# Side-chain swaps in a nanobody designed against the Copine-A C2 domain

The target was the C2 domain of Copine-A from Dictyostelium discoideum.

Target sequence: KSGKHAGSMTVIAEEIKNTLQTIKFNLIGKKFDKKDLFGAGCDPYLIISRKVPSTNTFVKIYESQVQKGTLNPVFSGIEMKLEELCGGDMQREIKFEFYDWDRIGKHDYIGEFHTNAQELLQPNQAFNVIN

Starting nanobody, numbered sequentially rather than by an antibody scheme: EVQLVESGGGVVQPGGSLRLSCAASGFTFSDYTMYWYRQAAGIERELIASIDDDGDTSYVDSVKGRFTISRDNSENTMYLQMNSLRAEDTGLYYCAAGYFPSDFEVLVNPEFYWGQGTLVTVSS

All structures and outcomes described here came from prediction, and none was measured.

1. The first variant swapped P to Q at position 110, in CDR3, and greatly underperformed in silico against the starting design, which remained the template. The proline had rested against target N26 and I28, whereas the variant could not be placed reliably on the target. The ring may have supplied both a compact nonpolar contact and a restraint on the loop.

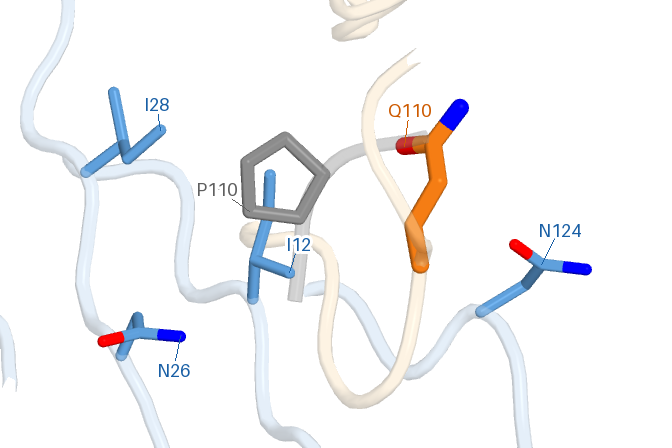
P to Q at position 110, with the old side chain in gray, the new one in orange, and target I12, N26, I28 and N124 in blue. The close-ups each come from a single predicted structure, whose polar contacts are dashed; only those that persist from model to model count as bonds in the text.

2. Swapping F to I at position 112, in CDR3, was predicted to be harmless but no improvement. The phenylalanine had touched target I28, while isoleucine found no consistent partner, suggesting that this aromatic contact was dispensable. The template kept F112.

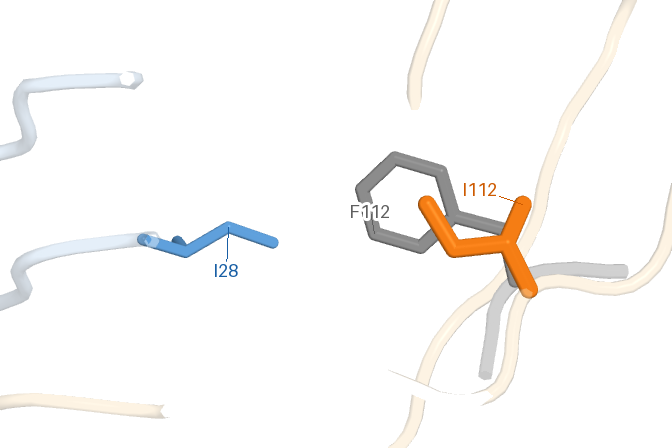
F to I at position 112, shown with target I28.

3. The calculation disfavored D to L at position 52, in CDR2. The aspartate had formed a hydrogen bond with target N72, and the leucine variant had no dependable docking geometry. A hydrocarbon side chain cannot make that bond and was probably a poor match for this polar patch.

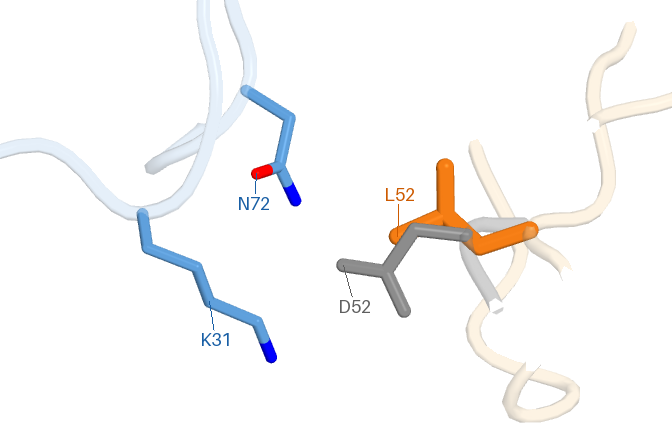
D to L at position 52, shown with target K31 and N72.

4. A swap of D to P at position 53, also in CDR2, was predicted to be very harmful. D53 had formed a salt bridge with target K30, and the variant's placement was uncertain. Proline both removes the charge and restricts the backbone, so either effect could have been responsible.

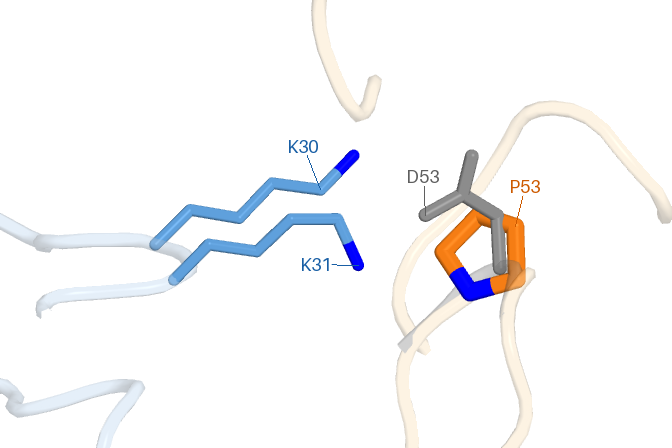
D to P at position 53, laid onto the template's pose, with target K30 and K31.

5. With F to N at position 100, in CDR3, the design underperformed in silico. The phenyl ring had lain across target I28, G29 and K30, and no convincing complex emerged with asparagine. A small polar amide presumably could not replace that broad nonpolar surface.

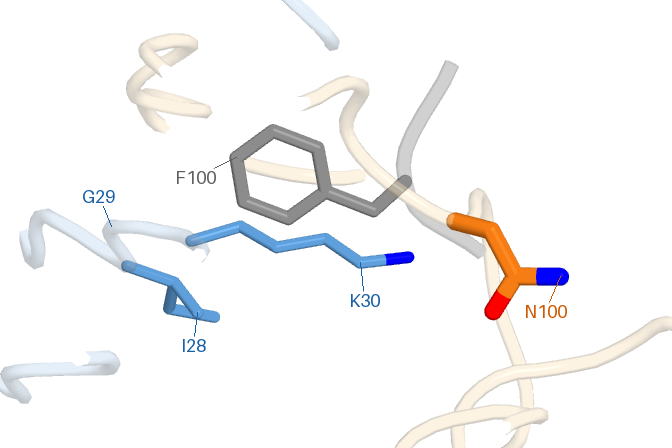
F to N at position 100, shown with target I28, G29 and K30.

6. The calculation favored E to L at position 105, in CDR3. The glutamate had made a main-chain hydrogen bond with target K30. Leucine kept it, added another with target F127 and packed against target V129. Elsewhere, binder P101 and D103 gained contacts with target A126 and N128, respectively. A nonpolar side chain seemed better suited to lying beside the valine, and this variant became the template.

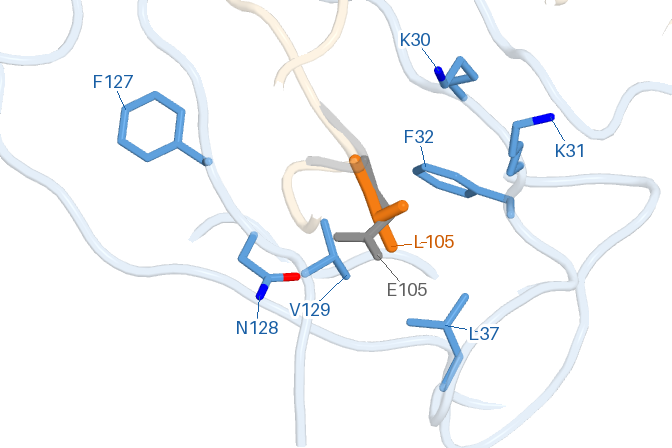
E to L at position 105, shown with target K30, K31, F32, L37, F127, N128 and V129.

7. Swapping N to Y at position 109, in CDR3, was strongly disfavored by the calculation. The asparagine had sat against target F25, paired its backbone with target N26 and N124, and hydrogen-bonded through its side chain to the N26 backbone. The variant yielded no trustworthy arrangement, perhaps because tyrosine was too bulky for this close network.

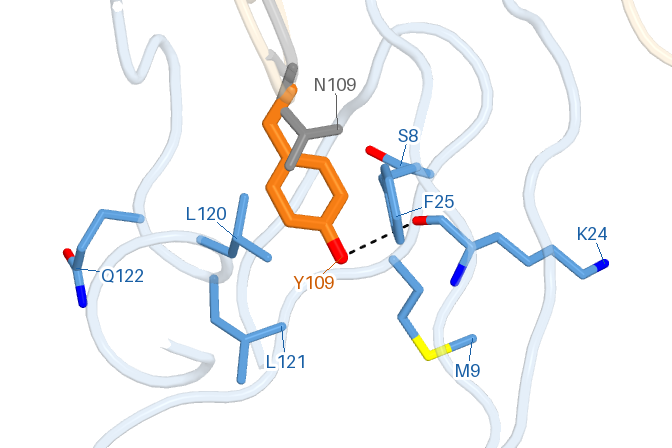
N to Y at position 109, with target residues including K24, F25, L120 and L121.

8. The variant with D to E at position 52, in CDR2, underperformed by a wide margin in silico. In the current template, D52 had a salt bridge with target K31 and a hydrogen bond with target N72. Glutamate kept the hydrogen bond but bridged to target K30 instead, while binder D56 replaced D53 as a partner of K31. Since the charge was unchanged, the extra length plausibly upset the arrangement of ion pairs.

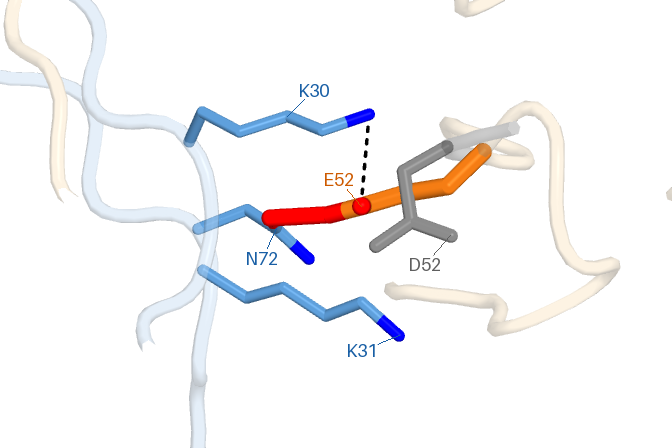
D to E at position 52, shown with target K30, K31 and N72.

9. A swap of V to D at position 106, in CDR3, was predicted to be severely harmful. The valine had nestled among target L27, F32, F98 and F113, and the aspartate variant could not be positioned with confidence. Burying a carboxylate in that hydrophobic pocket would probably cost its hydration with no opposite charge to compensate.

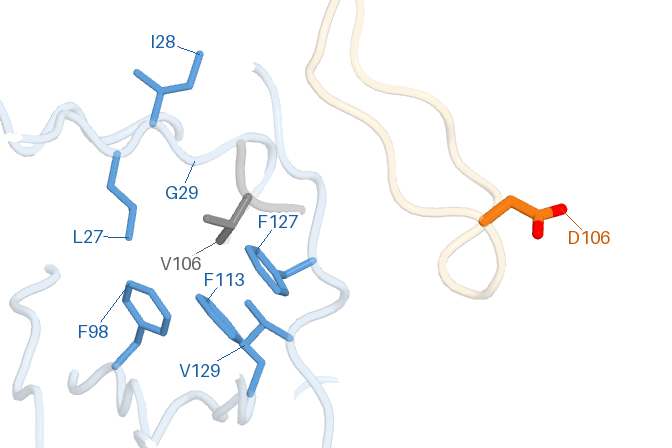
V to D at position 106, laid onto the template's pose, with target residues including L27, F98, F113 and F127.

10. The calculation disfavored S to F at position 102, in CDR3. The serine had no stable contact with the target, and phenylalanine only grazed target K30. Nearby, binder F104 gained contacts, while binder P101 and D103 lost theirs with target A126 and N128. The large ring may have rearranged the loop while finding little to bind itself.

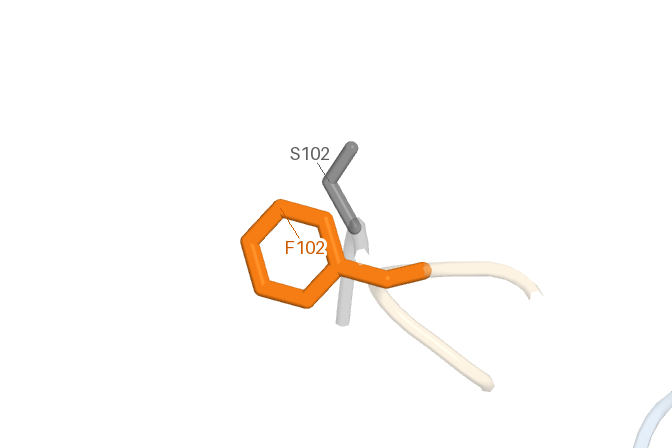
S to F at position 102, with no target residue near enough to be drawn.

11. With D to Q at position 54, in CDR2, the design underperformed in silico. The aspartate had formed salt bridges with target K31 and K34, whereas glutamine offered only a hydrogen bond to K31. Binder D53 also lost its bridge to that lysine. This basic patch appeared to prefer a negative charge to a neutral amide.

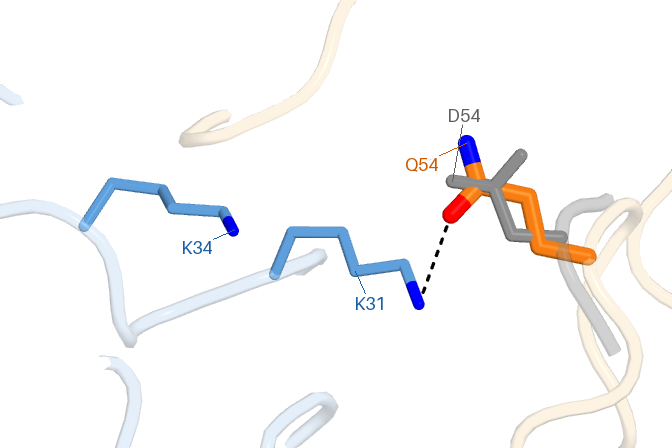
D to Q at position 54, shown with target K31 and K34.

12. Swapping F to H at position 100, in CDR3, was predicted to be harmful. Histidine stayed against target K30 and added a hydrogen bond to it from the backbone, but gave up phenylalanine's contacts with target I28 and G29. Together with the asparagine variant, this suggested that the site needed a broad hydrophobic side chain, and that aromatic character alone was insufficient.

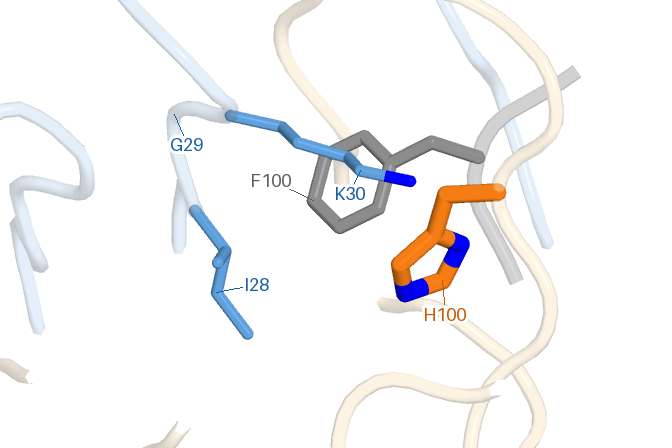
F to H at position 100, shown with target I28, G29 and K30.

13. The variant with T to D at position 33, in CDR1, outperformed the template in silico. Threonine had only brushed target K30, while aspartate packed against it and formed a salt bridge. The new ion pair was the likely benefit, although other contacts shifted too. This variant, which retained L105, became the template.

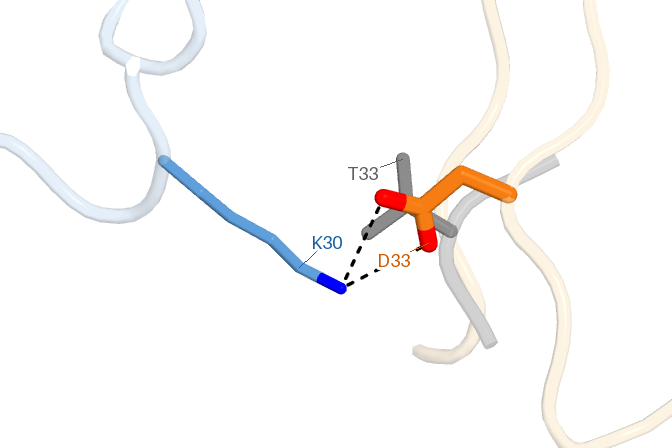
T to D at position 33, shown with target K30.

14. A swap of V to S at position 108, in CDR3, was predicted to be helpful. The valine had packed against target L27, L120 and F127. Serine gave up that packing, kept the main-chain bonds with target N124 and Q125, and hydrogen-bonded to the backbone of L120. Satisfying that backbone group may have outweighed the lost nonpolar contact. The swap was carried into the template.

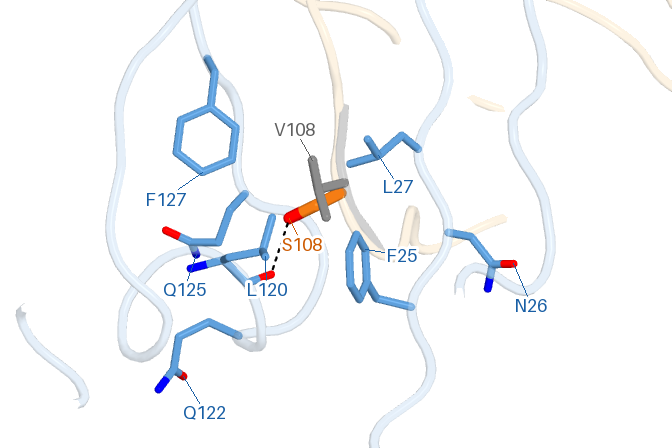
V to S at position 108, with target residues including L27, L120, Q125 and F127.

15. The calculation strongly disfavored F to I at position 104, in CDR3. In the template, F104 had lain against target F32, I110 and V129 and paired its backbone with target K30 and V129. Isoleucine lost the I110 contact and the K30 bond, and binder E44 and D53 lost salt bridges to target K24 and K30, respectively. Hydrophobicity apparently could not substitute for the ring's reach and shape.

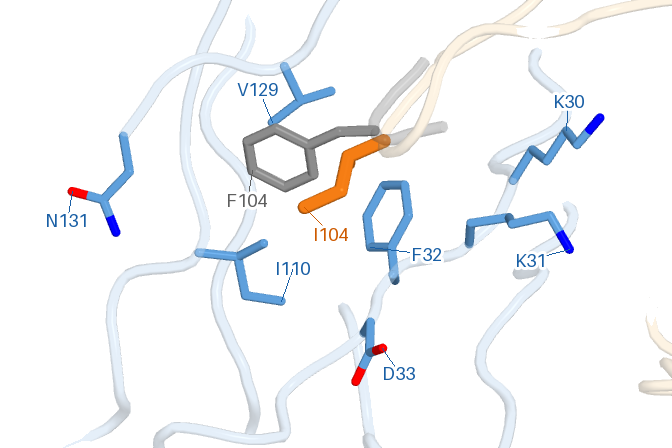
F to I at position 104, with target residues including K30, F32, I110 and V129.

16. With P to N at position 110, in CDR3, the design greatly underperformed in silico. The proline had rested on target I28, and the variant had no reliable placement. Asparagine fared much as the longer glutamine had, which pointed to loss of the rigid, nonpolar ring as the common cause.

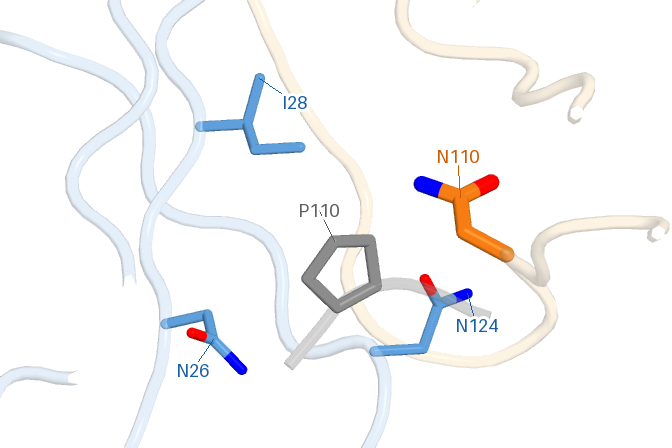
P to N at position 110, laid onto the template's pose, with target N26, I28 and N124.

The best design was variant 14, which combined E to L at position 105, T to D at position 33 and V to S at position 108. It far outperformed the starting nanobody in silico, and its interface was predicted with confidence.

Final sequence: EVQLVESGGGVVQPGGSLRLSCAASGFTFSDYDMYWYRQAAGIERELIASIDDDGDTSYVDSVKGRFTISRDNSENTMYLQMNSLRAEDTGLYYCAAGYFPSDFLVLSNPEFYWGQGTLVTVSS

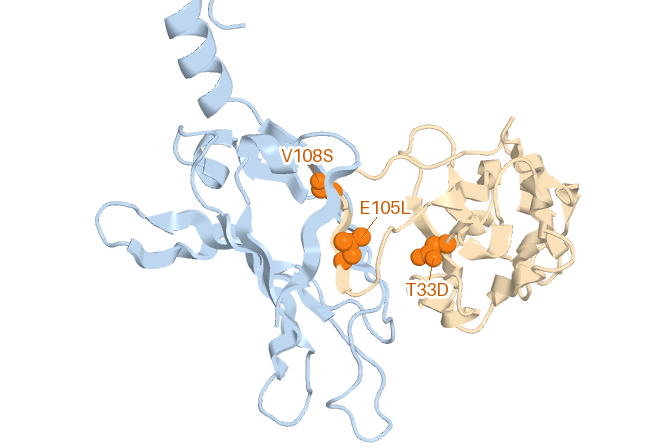
The whole final complex, with the target in pale blue, the binder in pale orange and the side chains that differ from the start as orange spheres.

The predictions favored a binder whose CDR3 paired its backbone with two target segments, N26 to K30 and N124 to V129. Along that loop, they preferred phenylalanine at positions 100 and 104, a nonpolar leucine at 105, valine in the hydrophobic pocket at 106 and proline at 110. Small polar side chains suited positions 108 and 109, where serine and asparagine reached the target backbone. In CDR1 and CDR2, they favored aspartates at 33, 52, 53 and 54, facing target K30, K31 and N72.

The calculation argued against a charge at 106, polar replacements at 100 or 110, bulky rings at 102 or 109, and a shorter branched side chain at 104. It also disfavored neutralizing any of the aspartates at 52 to 54, or lengthening D52 by even one methylene group.